Target, a pimeloyl-ACP methyl ester carboxylesterase from Pseudomonadota: MKAMMSYLDTGSGFPVLLGHSYLFDKSMWAPQIEALAKQFRVIAPDLWGHGDSPNLPASTTSLADLAADHLALMDALQIEEFAVVGLSVGGMWGAELAAAAPQRVKALMLFDTFIGDETCEARERYFGMLNAIETTGFIPPAMLDYIIGQFYSQHATPADVQRLSTYLSSLTAEQLRGSIVPLGKQIFGRPDRLSVLNTIRCPAHVATGELDRPRPPVEGRLMAEKLSCDFTQIPNAAHISSRENPVLVLRLIEDFLSRHL

Starting minibinder, 82 residues: MSFREVVLESALQLMEELVTEKSAEEIATIMFKLLKQLSDEMIEEFEKRLRERFKDKPEELREKQKEIMKLAREKLEEDRRQ

This is the structural model for those sequences.
Amino acid sequence: MKAMMSYLDTGSGFPVLLGHSYLFDKSMWAPQIEALAKQFRVIAPDLWGHGDSPNLPASTTSLADLAADHLALMDALQIEEFAVVGLSVGGMWGAELAAAAPQRVKALMLFDTFIGDETCEARERYFGMLNAIETTGFIPPAMLDYIIGQFYSQHATPADVQRLSTYLSSLTAEQLRGSIVPLGKQIFGRPDRLSVLNTIRCPAHVATGELDRPRPPVEGRLMAEKLSCDFTQIPNAAHISSRENPVLVLRLIEDFLSRHL
Amino acid sequence: MSFREVVLESALQLMEELVTEKSAEEIATIMFKLLKQLSDEMIEEFEKRLRERFKDKPEELREKQKEIMKLAREKLEEDRRQ
Repeated sequence: MKAMMSYLDTGSGFPVLLGHSYLFDKSMWAPQIEALAKQFRVIAPDLWGHGDSPNLPASTTSLADLAADHLALMDALQIEEFAVVGLSVGGMWGAELAAAAPQRVKALMLFDTFIGDETCEARERYFGMLNAIETTGFIPPAMLDYIIGQFYSQHATPADVQRLSTYLSSLTAEQLRGSIVPLGKQIFGRPDRLSVLNTIRCPAHVATGELDRPRPPVEGRLMAEKLSCDFTQIPNAAHISSRENPVLVLRLIEDFLSRHL
Repeated sequence: MSFREVVLESALQLMEELVTEKSAEEIATIMFKLLKQLSDEMIEEFEKRLRERFKDKPEELREKQKEIMKLAREKLEEDRRQ
């Protein structure tokens, strides 16, 4: 039997699966979980190699495999139908899951994400960084600062910035080589999957932080057009919108899920 | 700071940190992977800044840094012929 991702399971009601960003863990959703758990059963896993989860399985080599891993988690919990709320990589495998299991995913929210491919230039940049990290077994300080600046804007609290800095600095060579680098290659090496959006049958909503640098709002607008759904630009937030504008993100999730579930 | 400046600074930091810990060949591979993303002009600027950072270091480390860059330059040239 394959290892299982660590997860939070709290609250009662219709199940909602929360997918966090690359280089975070389930606590990225902490500002939303308590309120959501009053109306919903919240399932918040840690992605492979993140938080309390084991390293990336050898069999998980794509975003579609990540989606299958999350479906297997929901099967183990005996949850047949659920909503998906995903941010960044959580949105990437969340969209794949919604397309692959249309009878299971009843509503889909996509935050700060994009399932088209990277440009050749961006892919080269990301793989250059990932290869250097793989070779050395750590993240150089200038890269660490760069990564923090990609995730957060000036609206992030100092505590959240420090938490990310501490986390990135604590990653061992084993974690980096075993999970973080291979996952990064899957994320940034992803093929263009925008056509997948045409197969999604459930209600959807796309939202992006206005200051999001790696996933600018224009990418989210394109996805919303392909889904024929609403798009929200989240003010005063960059890539980790759940942390930088937690009140609006909670409101968006509550309003959307109440309308469609 | 531009992403290319981040790469340049990361390469300088890695050279300083690793020069006493890894072989010249290992470090040259790391330098190659980072520097291939830079223009020739930026690689020349990197080498200038690298020489400045190593000018007061022991002769052994200065010679090793030169060997590393010779090897990294060879890897860059081979890659460009692809």

The site spans target residues 125 to 146, two helical stretches joined by a loop that carries F138 and P140. On binder helix 1, F3 and V6 lie near target Y146, E9, S10 and Q13 face target P140 to A142, and L14 and E17 meet the loop. Helix 2 sets I30, K33 and L34 against the target's A132 to T136 stretch.

All structures are computed, and each change in binding is a structure prediction model's assessment of the interface, not a measurement. Mutations are in the binder, and each variant is compared with the parent sequence, the best design up to that point.

F3->Q makes predicted binding much weaker. In the parent sequence, the phenyl ring rests against target R125, M129 and Y146, whereas the glutamine variant cannot be placed on the target with confidence. A flexible amide is probably a poor substitute for a ring among these large side chains.

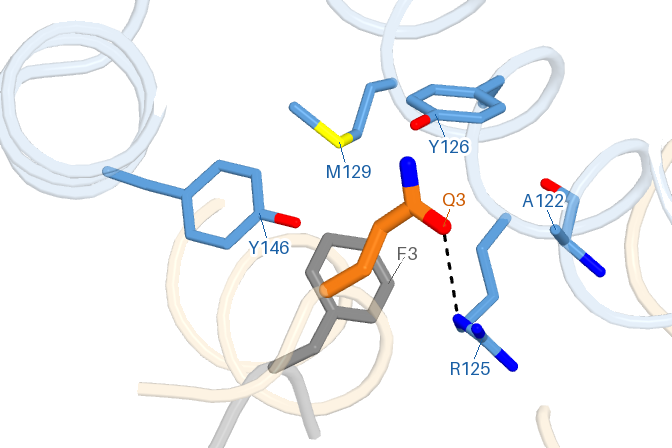
F3->Q near target R125, M129 and Y146, with the old side chain gray, the new one orange and target residues blue. The close-ups each come from a single predicted structure, whose polar contacts are dashed; the description keeps to bonds found in a majority of the models.

With S10->F, predicted binding is weaker. The serine sits against target P140, and the variant has no reliable docked position. There may be too little room here for a bulky ring.

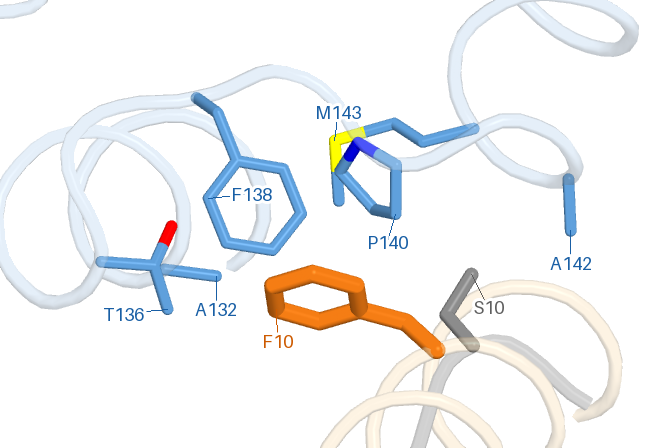
S10->F among target F138, P140, A142 and M143.

E9->V + Q13->M weakens predicted binding. E9 originally touches target A142, while Q13 lies against P141 and hydrogen bonds to the A142 backbone. The variant's placement is uncertain. Methionine is a poor hydrogen-bond partner, which could explain the result, but the two mutations cannot be judged separately.

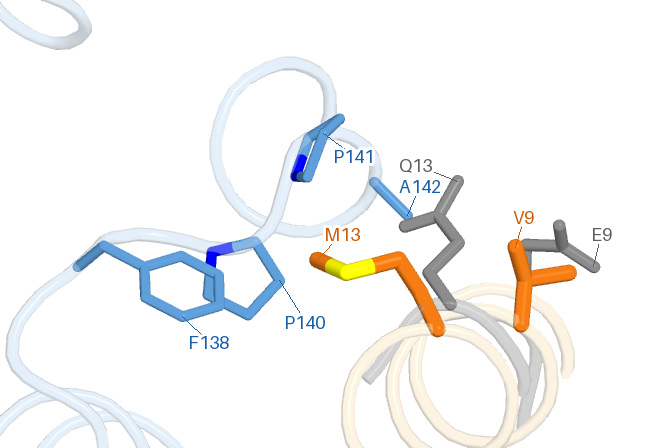
E9->V + Q13->M beside target F138, P140, P141 and A142.

Predicted binding is much weaker for F3->N. The ring's contacts with target R125, M129 and Y146 give way to a poorly defined complex. Asparagine is short and polar, so it presumably cannot cover the same surface.

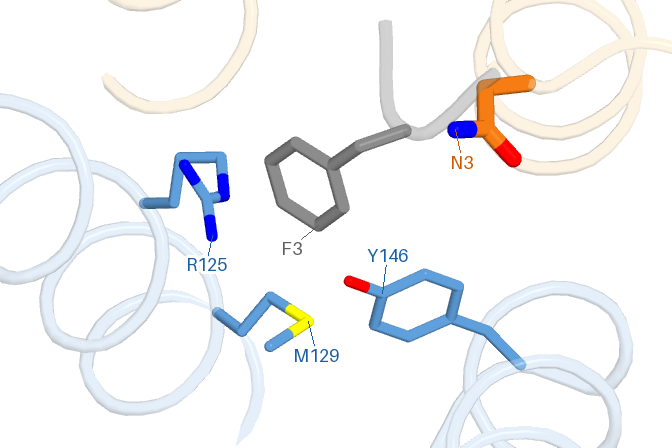
F3->N, superimposed on the parent's pose, with target R125, M129 and Y146.

F3->D gives weaker predicted binding, again without a dependable structure. A carboxylate might pair with target R125, but it offers little to replace the ring against M129 and Y146. The contacts do not explain why the loss is smaller than with the amides.

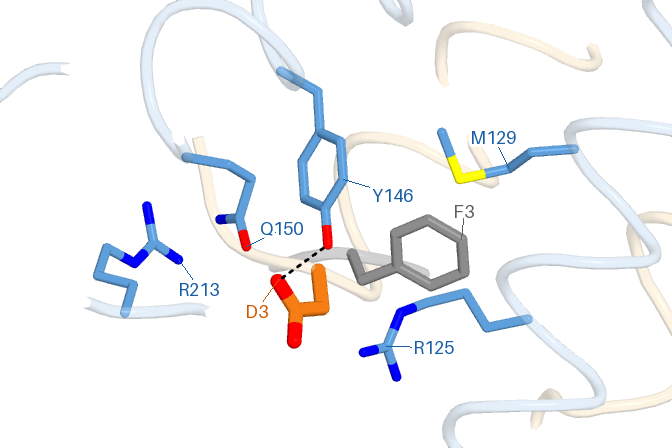
F3->D with target R125, M129, Y146, Q150 and R213.

Q13->E leaves predicted binding about the same. Glutamate keeps the contact with target P141 and the hydrogen bond to the A142 backbone. It also settles against A142, while binder V6 loses touch with that residue. Glutamine and glutamate have the same reach and both accept hydrogen bonds, which probably makes the exchange easy.

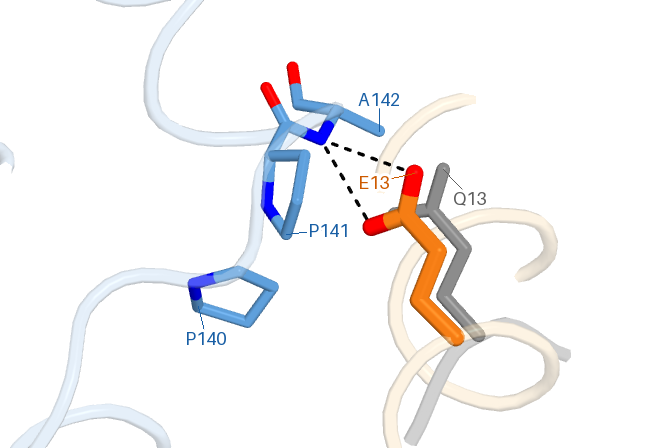
Q13->E next to target P140, P141 and A142.

For F3->V, predicted binding is much weaker. No trustworthy arrangement replaces the ring's packing against target R125, M129 and Y146. Valine is nonpolar but small and less suited to a helix, suggesting that hydrophobicity alone is not enough here.

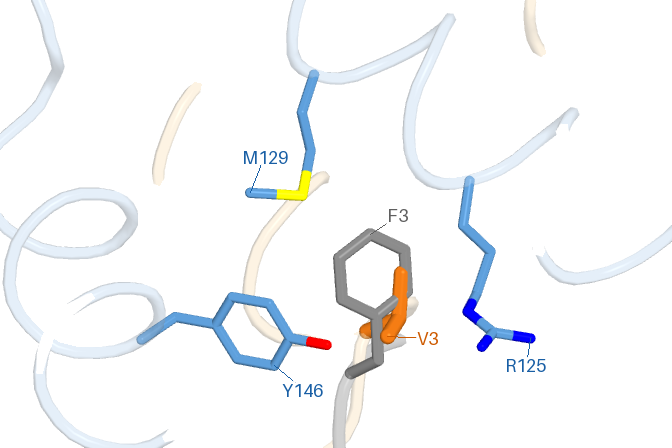
F3->V facing target R125, M129 and Y146.

E17->R makes predicted binding much stronger, and this variant becomes the parent sequence. Both side chains touch target F138, but arginine's flat, positive end is likely a better partner for an electron-rich ring than a carboxylate is. Elsewhere, binder S10 gains a hydrogen bond to the backbone of target M143, and V6 gives up its contact with target A142.

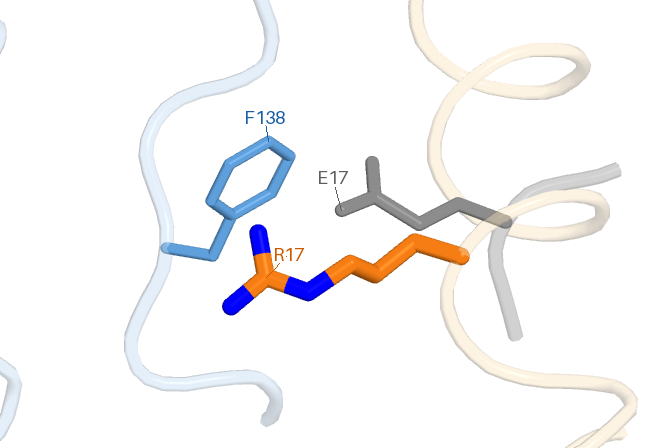
E17->R alongside target F138.

With R17 now in place, Q13->I gives much weaker predicted binding. Glutamine touches target P141 and bonds to the A142 backbone, while the isoleucine variant has no convincing fit. Its branched hydrocarbon side chain cannot make that hydrogen bond, a likely cause of the drop.

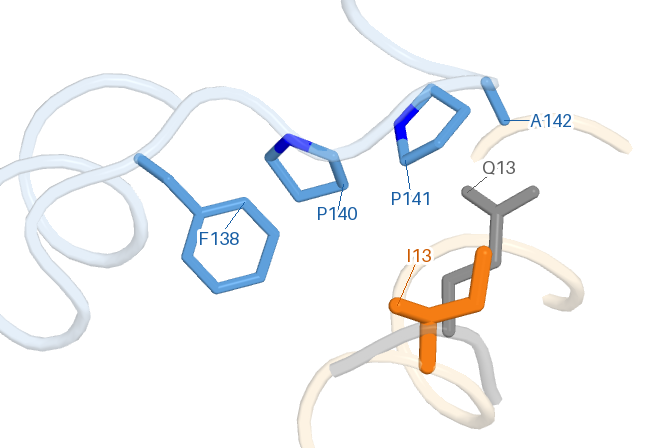
Q13->I with target F138, P140, P141 and A142.

Predicted binding is essentially unchanged by E9->R. Glutamate rests on target A142, which arginine only grazes. Binder S10 loses its bond to target M143, and binder K22 comes near the similarly charged target R177. As these shifts carry no clear net cost, neither close packing at position 9 nor the S10 bond appears essential.

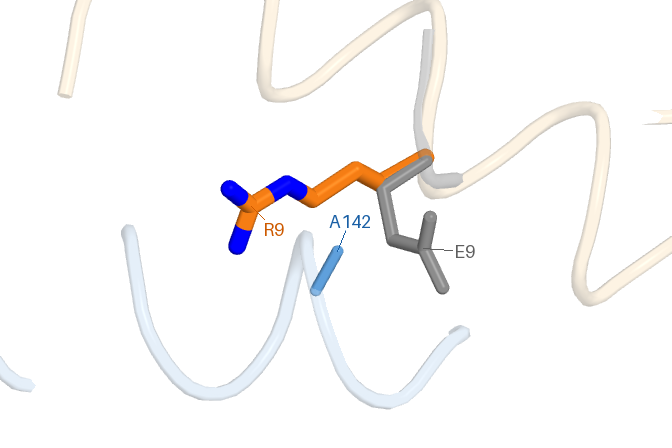
E9->R near target A142.

E9->L + Q13->E results in weaker predicted binding. Leucine still touches target A142, and glutamate retains the P141 contact and the bond to the A142 backbone, though binder S10 no longer bonds to target M143. Q13->E alone is neutral in the starting design, which casts suspicion on the leucine, but neither mutation is isolated in this parent sequence.

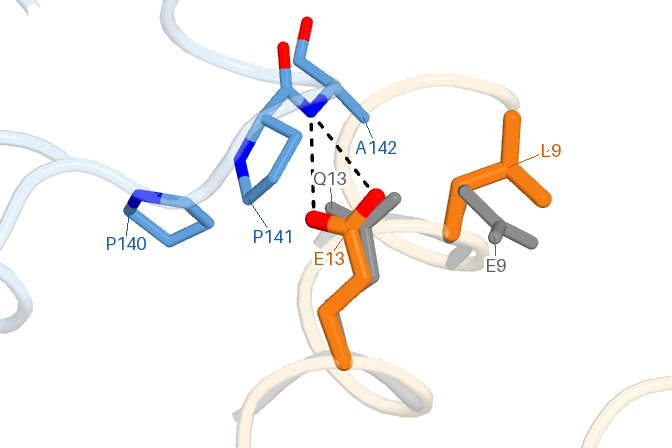
E9->L + Q13->E opposite target P140, P141 and A142.

Predicted binding becomes weaker with S10->V. Valine keeps serine's contact with target P140 and adds A142 and M143, but it has no hydroxyl to bond to the M143 backbone. Together with the phenylalanine result, this suggests that a small polar residue fits here better than added nonpolar bulk.

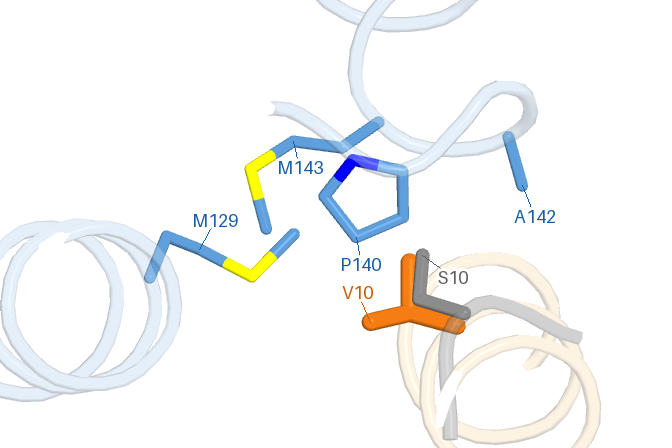
S10->V amid target M129, P140, A142 and M143.

Q13->N weakens predicted binding. Asparagine preserves the contact with target P141 and the bond to the A142 backbone, and it also touches P140. However, binder E9 parts from target A142 and S10 loses its bond to target M143. The shorter side chain may reach its partner only by shifting the surrounding helix.

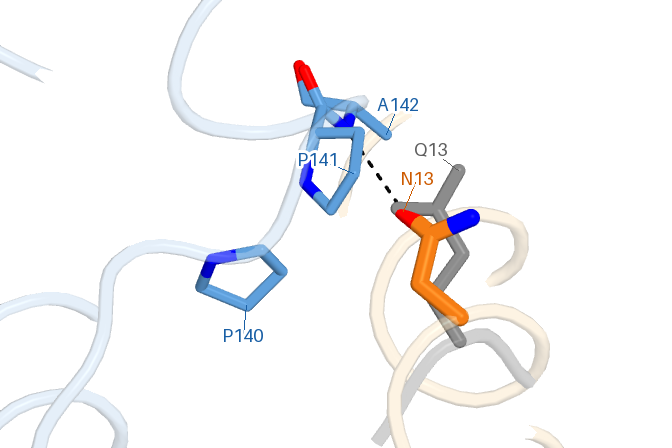
Q13->N beside target P140, P141 and A142.

With A11->Y, predicted binding is stronger, so Y11 joins R17 in the parent sequence. Alanine makes no consistent contact with the target, and tyrosine only brushes target A132. The ring might fill space at the edge of the interface or steady the binder's helices, but so light a contact does not explain the gain.

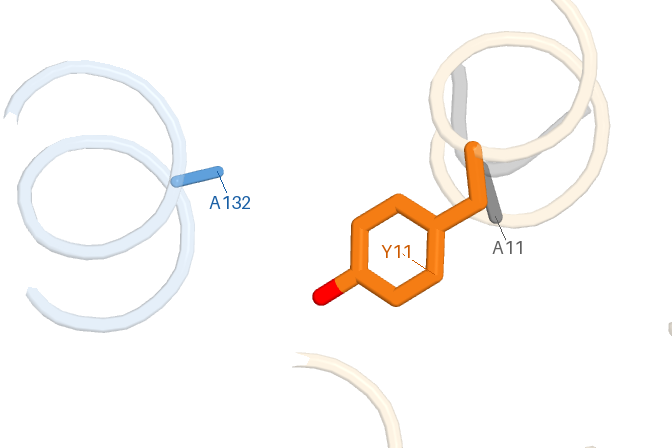
A11->Y near target A132.

F3->Y has no clear effect on predicted binding. Tyrosine keeps the ring against target R125, M129 and Y146 and adds a hydrogen bond to the R125 backbone. The shared ring appears to be what matters, and the new bond may only repay the cost of taking a hydroxyl out of water. The parent sequence keeps F3.

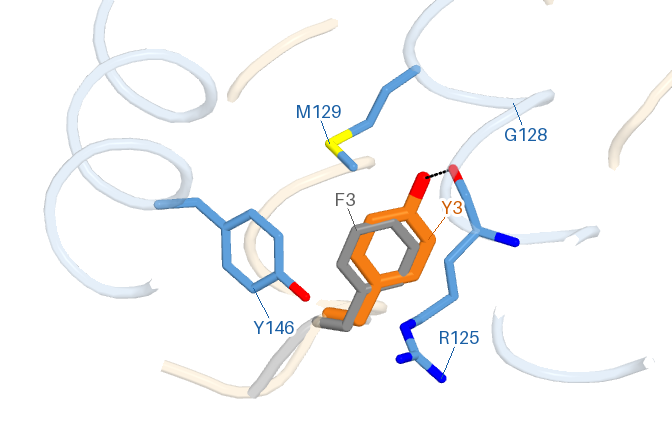
F3->Y with target R125, G128, M129 and Y146.

L14->I + Q37->R gives stronger predicted binding, and both mutations are kept. Isoleucine meets the same target residues as leucine: T136, F138 and P140. On helix 2, Q37 only skims target G128 and N131, whereas arginine lies against N131, and the backbone of binder K33 gains a hydrogen bond to that residue. A closer fit at the loop or around N131 could be responsible, since neither mutation is tested alone.

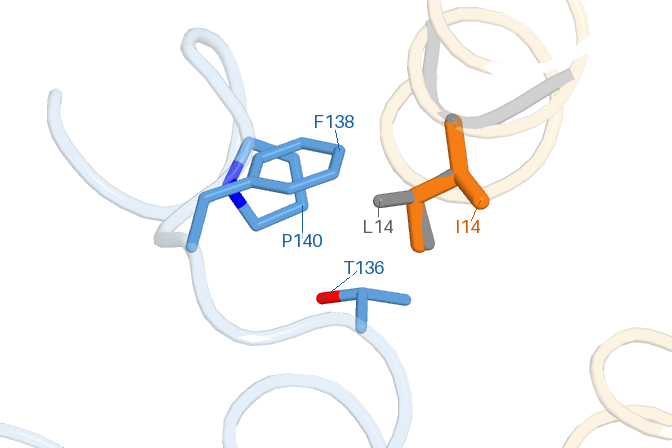
L14->I against target T136, F138 and P140.

The best design overall carries A11->Y + L14->I + E17->R + Q37->R. Its interface is modelled with confidence, and its predicted binding is much stronger than that of the starting design.

Final sequence: MSFREVVLESYLQIMERLVTEKSAEEIATIMFKLLKRLSDEMIEEFEKRLRERFKDKPEELREKQKEIMKLAREKLEEDRRQ

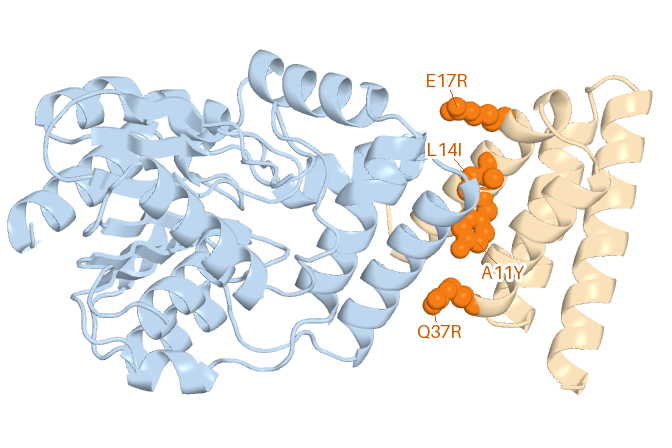
The final complex, with the target pale blue, the binder pale orange and the side chains that differ from the start as orange spheres.

For this target, the predictions favor a binder whose first helix carries most of the interface. Position 3 needs an aromatic ring, phenylalanine or tyrosine, against target R125, M129 and Y146. Position 10 does best as a small polar serine beside target P140 and M143. Position 13 calls for a hydrogen-bond acceptor that reaches the target A142 backbone comfortably: glutamine, or glutamate at least in the starting design. At position 17, arginine is strongly preferred to glutamate against target F138.

The predictions also favor tyrosine at position 11, and isoleucine at 14 on the target loop together with arginine at 37 by target N131. Position 9 accepts either glutamate or arginine. The choices to avoid are the smaller, nonaromatic residues at 3, larger nonpolar ones at 10, and shorter or nonpolar ones at 13. Valine and leucine at 9 also accompany weaker predicted binding, though they are tested only alongside a mutation at 13.